Scientist: The target is a DUF5615 domain-containing protein from a Thermoproteota archaeon: MKVLTVGDLGIRGADDEEVLEAAAGLRVPLLSLDVKDFSRLHVSWLNGRMAHFGIILVSTKSLRILGPGGVAARVVEVLGWYRGQTGWVHYV

The starting nanobody, numbered sequentially along its chain, is: QVQLVESGGGLVQTGDSLRLSCAASGRLSDIFFLGWFRQAPGKERELVAAIFLFDDSTYYADFAKGRFTISRDNAKNMLYLRMSSLKPEDTAVYYCAAHRIGYSSGYDYDNFYWGQGTQVTVSS

How does it sit?

Colleague: Every structure here is computed, and every verdict on binding is a prediction from a modelled interface. Binder F32 and F33 in CDR1, F52, F54 and Y59 in CDR2, and framework L47 cover the target's helical stretch from V35 to N47. CDR3 reaches target H42 and L46 and the strand carrying H90.

Scientist: What does the first trial, S57T+S105G, do?

Colleague: Predicted affinity is about the same, so the parent, our best design so far, stays. In CDR2, threonine keeps serine's hydrogen bond to target R40. In CDR3, glycine gives up only a glancing contact with target T86.

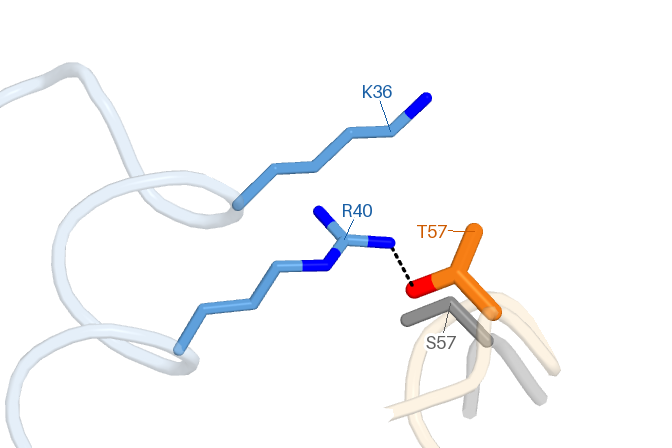
Binder S57T near target K36 and R40, with the old side chain gray, the new one orange and target residues blue. In every panel, a dashed line is a polar contact in that particular model; the text goes by what most predictions agree on, which may be fewer bonds.

Scientist: And H99E, in CDR3?

Colleague: It is predicted to bind about as well, and isn't kept. Glutamate preserves the hydrogen bond to target H42 and rests against it. Binder G102 gains a backbone bond to target V89, while binder R45 loses one to target R49.

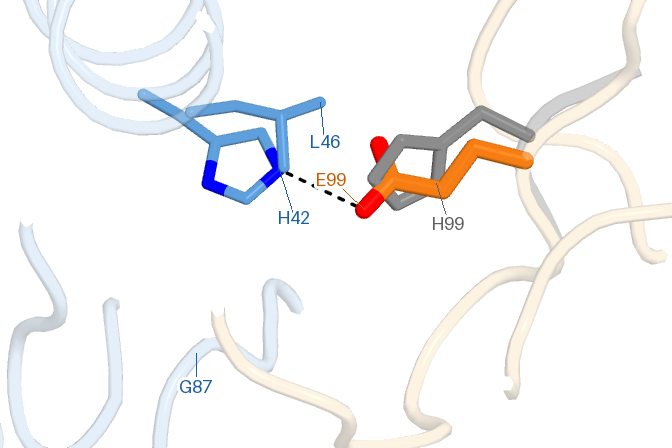
Binder H99E with target H42, L46 and G87.

Scientist: What about F54L+Y59I, both in CDR2?

Colleague: Predicted affinity decreases. The parent's F54 lies against target V35, S39 and Y91, and its Y59 against V43 and S44. The smaller, branched replacements may cover less surface, but the variant's placement is too uncertain to tell.

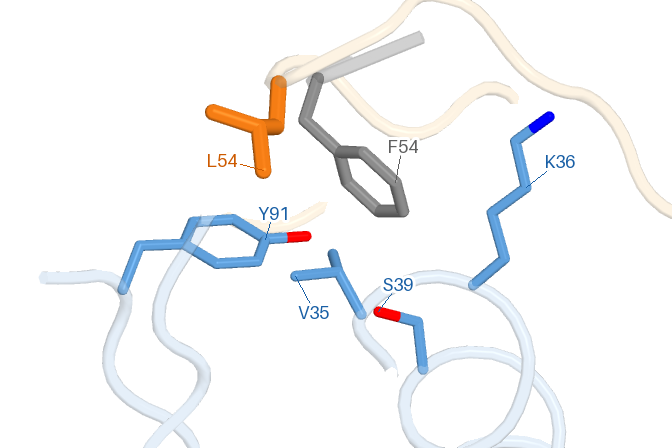
Binder F54L with target V35, K36, S39 and Y91.

Scientist: F32G+G106D?

Colleague: That is predicted to bind worse, with no dependable placement. Binder F32 fits among target S39, H42, V89 and Y91, so glycine probably leaves a hollow. G106 in CDR3 only grazes target T86, though aspartate there could also matter.

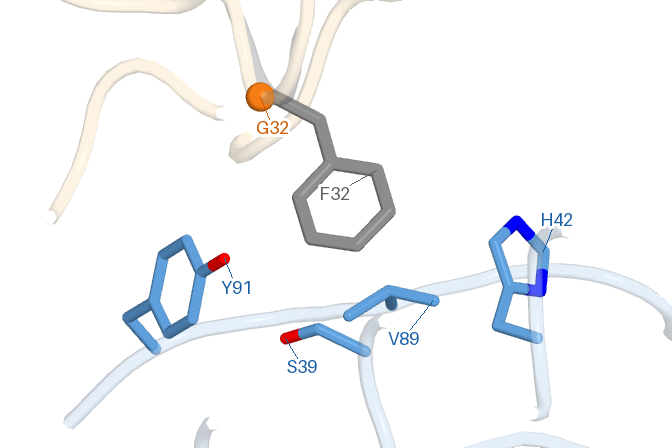
Binder F32G, laid onto the parent's pose, with target S39, H42, V89 and Y91.

Scientist: How does F54Y+I101Q fare?

Colleague: Predicted affinity is far higher, and this becomes the parent. Binder Y54 keeps the ring's contacts and adds a hydrogen bond to target S39. In CDR3, Q101 still leans on target H90, but now hydrogen-bonds to it and to the Y91 backbone. Both edits add polar partners while preserving contact, and either or both could be responsible.

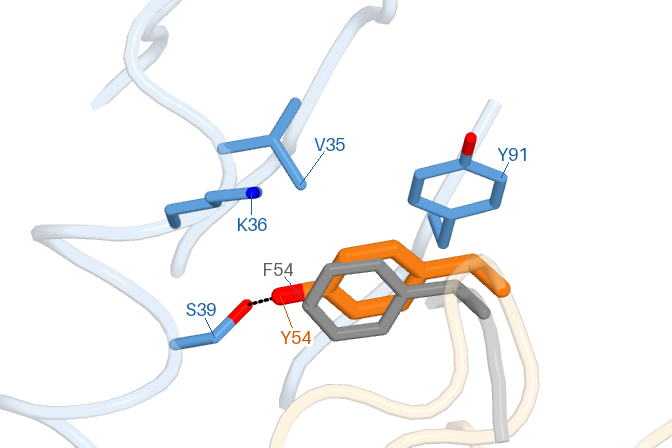
Binder F54Y with target V35, K36, S39 and Y91.

Scientist: Next is F33Y+Y109H.

Colleague: The modelled interaction gets much weaker. Binder Y33 still meets target V43, but H109 in CDR3 gives up tyrosine's contact with target L46, perhaps being too small and polar for that leucine. Binder Y54 also loses hold of target S39.

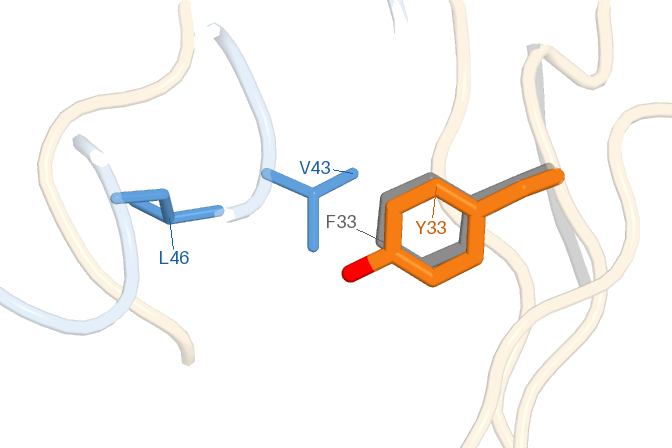
Binder F33Y with target V43 and L46.

Scientist: And S57T+Y59G?

Colleague: Predicted affinity falls sharply. Binder T57 moves toward target K36, while G59 abandons the tyrosine's contacts with target R40 and V43. Since S57T was tolerated earlier, the missing side chain at 59 is the likelier cause.

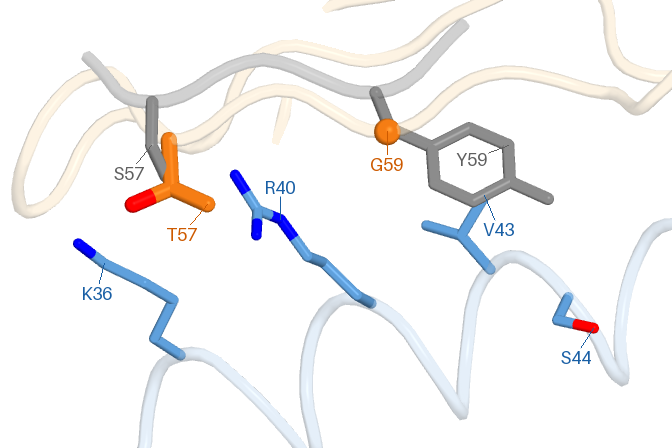
Binder Y59G and S57T with target K36, R40, V43 and S44.

Scientist: What happens with F33Y+Y109F?

Colleague: It is predicted to bind far worse, and its placement is uncertain. Phenylalanine at 109 should suit target L46, so suspicion falls on the shared F33Y, whose hydroxyl may fit poorly beside nonpolar target V43. Neither trial isolates it, though.

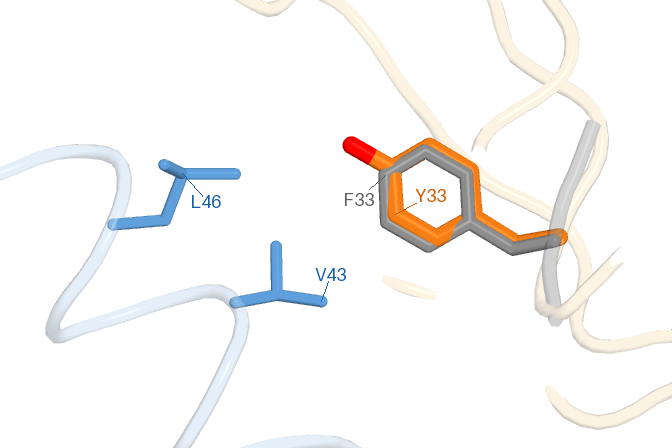
The F33Y edit with target V43 and L46.

Scientist: H99E+F112I, both in CDR3?

Colleague: Predicted affinity increases, giving a new parent. Binder E99 hydrogen-bonds to target H42 and lies against it, I112 keeps a nonpolar contact with target L46, and S104 gains a bond to target Q85. H99E alone made little difference on the starting design, which suggests a role for I112 or the combination.

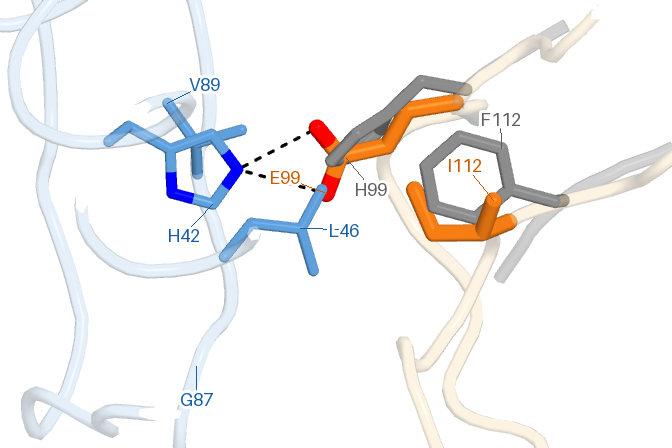
Binder H99E and F112I with target H42, L46, G87 and V89.

Scientist: What about Q101I+I112L?

Colleague: The modelled interaction gets weaker. Binder L112 still touches target L46, and I101 target H90, but isoleucine's side chain cannot bond to the Y91 backbone. Binder G102 also trades a bond to target Y82 for one to V89. That fits a useful role for glutamine's amide, although the leucine may contribute.

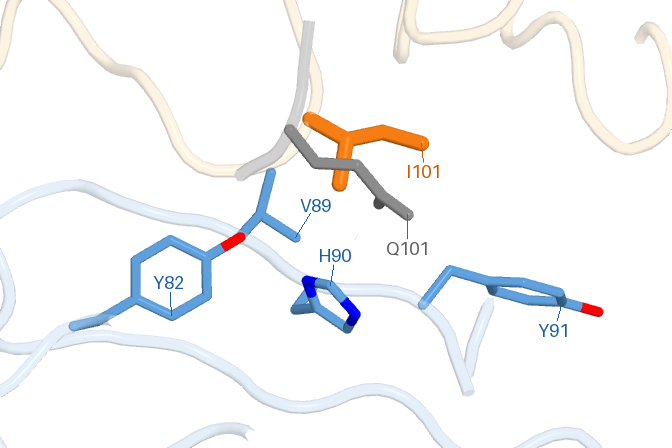
Binder Q101I with target Y82, V89, H90 and Y91.

Scientist: And F52I+S104G?

Colleague: Predicted affinity is much lower. Binder I52 meets target S39, R40 and V43 as phenylalanine did, and G104 bonds to target Q85 through its backbone. But the nanobody shifts, separating its F33 from target V43 and breaking its Y54 bond to S39. The flat ring may help seat its neighbours.

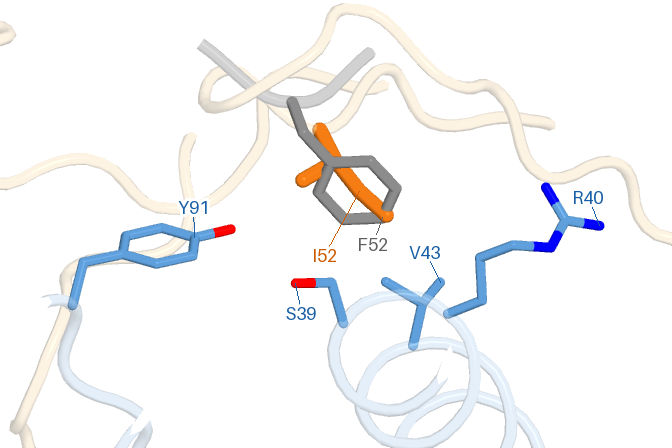
Binder F52I with target S39, R40, V43 and Y91.

Scientist: How about F52P+Y103M?

Colleague: That is predicted to bind far worse. Of the three target contacts, compact P52 keeps only S39, and the nanobody shifts, again breaking the Y54 bond. Binder 103 in CDR3 only brushes the target either way, so proline seems the larger problem.

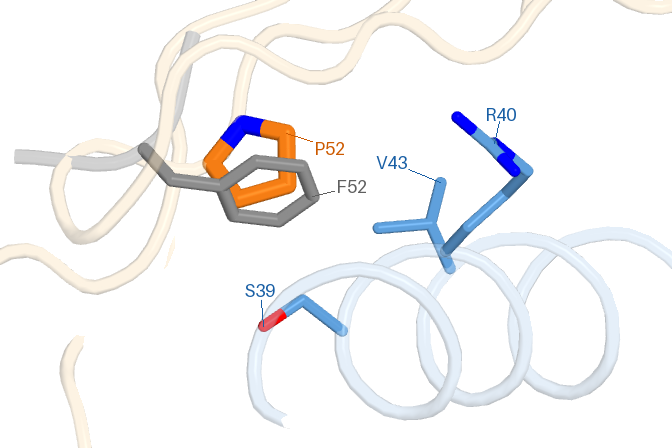
Binder F52P with target S39, R40 and V43.

Scientist: F52Y by itself?

Colleague: Predicted affinity drops steeply. Tyrosine gains a hydrogen bond to the target's S39 backbone but loses R40, while binder Y54 slips off S39 and Y59 off V43. The hydroxyl alone causes this, apparently by unsettling a close fit, so a new hydrogen bond can cost more than it brings.

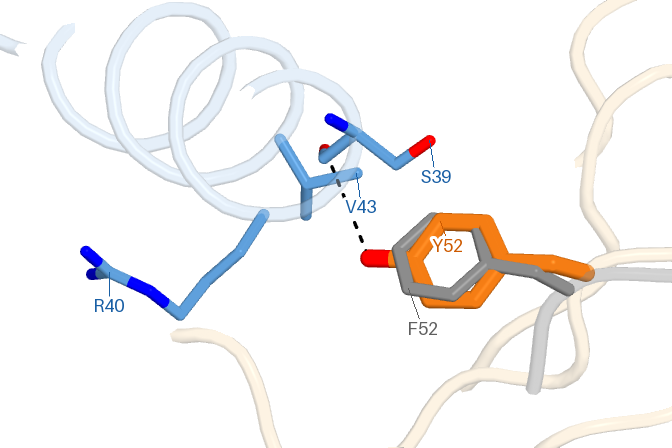
Binder F52Y with target S39, R40 and V43.

Scientist: And Y59M?

Colleague: It is predicted to bind better and becomes the parent. Methionine keeps the contacts with target R40 and V43, and its flexible chain may follow them more closely than a ring or branched isoleucine. Binder Y103 gains target W81, while S104 loses Q85 and Y109 loses L46, so the contacts don't fully explain the gain.

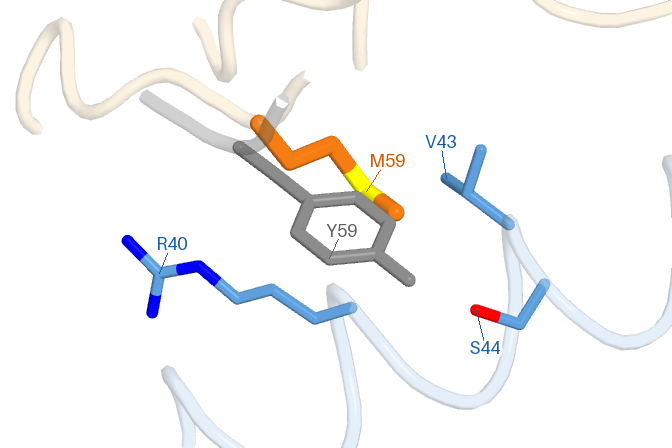
Binder Y59M with target R40, V43 and S44.

Scientist: What does F52I+Q101E do?

Colleague: The modelled interaction becomes far weaker. Binder E101 keeps the bond to the target's Y91 backbone but leaves H90. I52 retains its contacts, yet binder Y54 loses its S39 bond, as in the earlier F52I trial. That implicates the isoleucine without clearing the new charge.

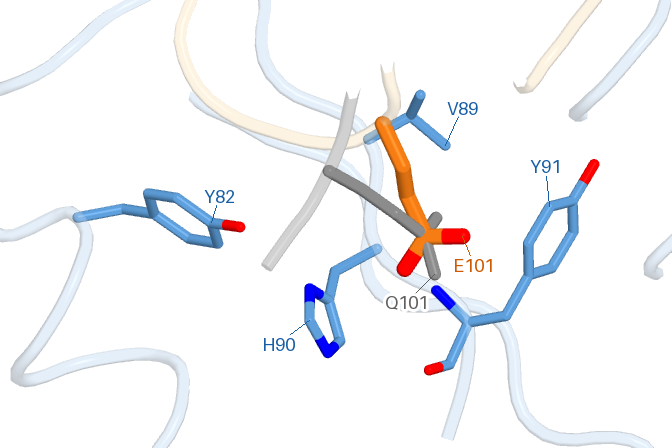
Binder Q101E with target Y82, V89, H90 and Y91.

Scientist: F33R+Q101P?

Colleague: Predicted affinity is far lower, and the complex cannot be placed reliably. Arginine would put a charge where binder F33 meets nonpolar target V43 and L46, and proline would remove the amide that bonds to target Y91. Either could be costly.

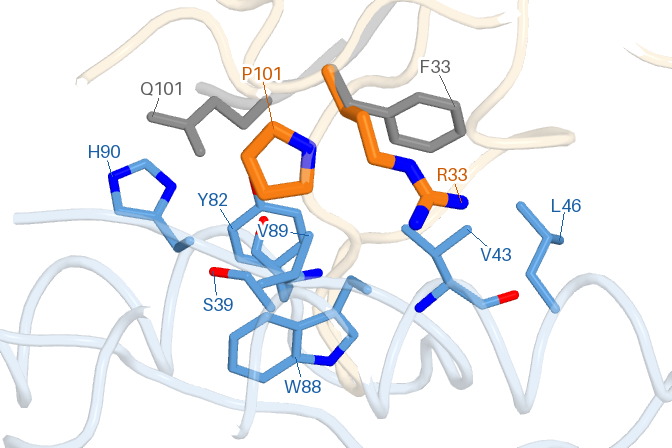
Binder Q101P and F33R, laid onto the parent's pose, with target S39, V43, L46, Y82, W88, V89 and H90.

Scientist: And F32M+Y54V?

Colleague: It is predicted to bind much worse, and the nanobody shifts. Binder M32 keeps target H42, V89 and Y91 but loses S39 and L57. Binder V54 reaches only Y91, giving up V35 and the S39 bond. Both replacements seem to cover less than the rings did.

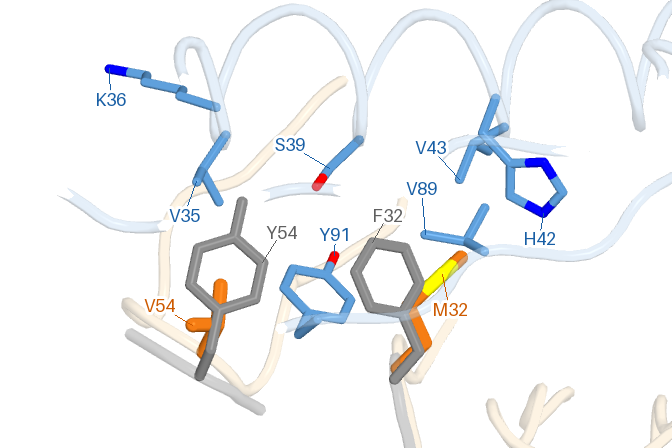
Binder F32M and Y54V with target V35, K36, S39, H42, V43, V89 and Y91.

Scientist: Which design comes out best overall?

Colleague: The one carrying F54Y+Y59M+H99E+I101Q+F112I, which has a confidently modelled interface and is predicted to bind far better than the start: QVQLVESGGGLVQTGDSLRLSCAASGRLSDIFFLGWFRQAPGKERELVAAIFLYDDSTMYADFAKGRFTISRDNAKNMLYLRMSSLKPEDTAVYYCAAERQGYSSGYDYDNIYWGQGTQVTVSS

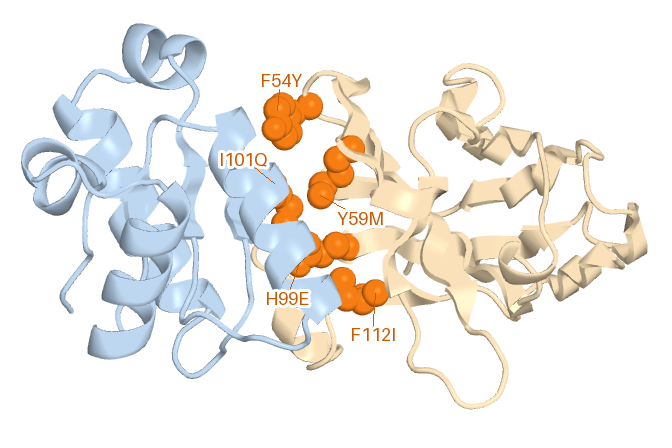
The final complex, with the target pale blue, the binder pale orange and side chains that differ from the start as orange spheres.

Scientist: So what does this target want from a binder?

Colleague: The predictions favor phenylalanines at binder 32, 33 and 52, covering the target helix from S39 to L46, with F32 also reaching the neighbouring strands. They favor flexible methionine at 59 against target R40 and V43, and nonpolar isoleucine at 112 against L46. Hydrogen bonds come from binder Y54 to target S39, E99 to H42 and Q101 to the Y91 backbone, while binder E44 and D55 form salt bridges with target R49 and K36.

The clearest thing to avoid is a hydroxyl on F52. Paired edits also argue against replacing the rings at 32, 52 or 54 with smaller groups, adding polarity at 33, stripping the side chain from 59 or giving up the amide at 101.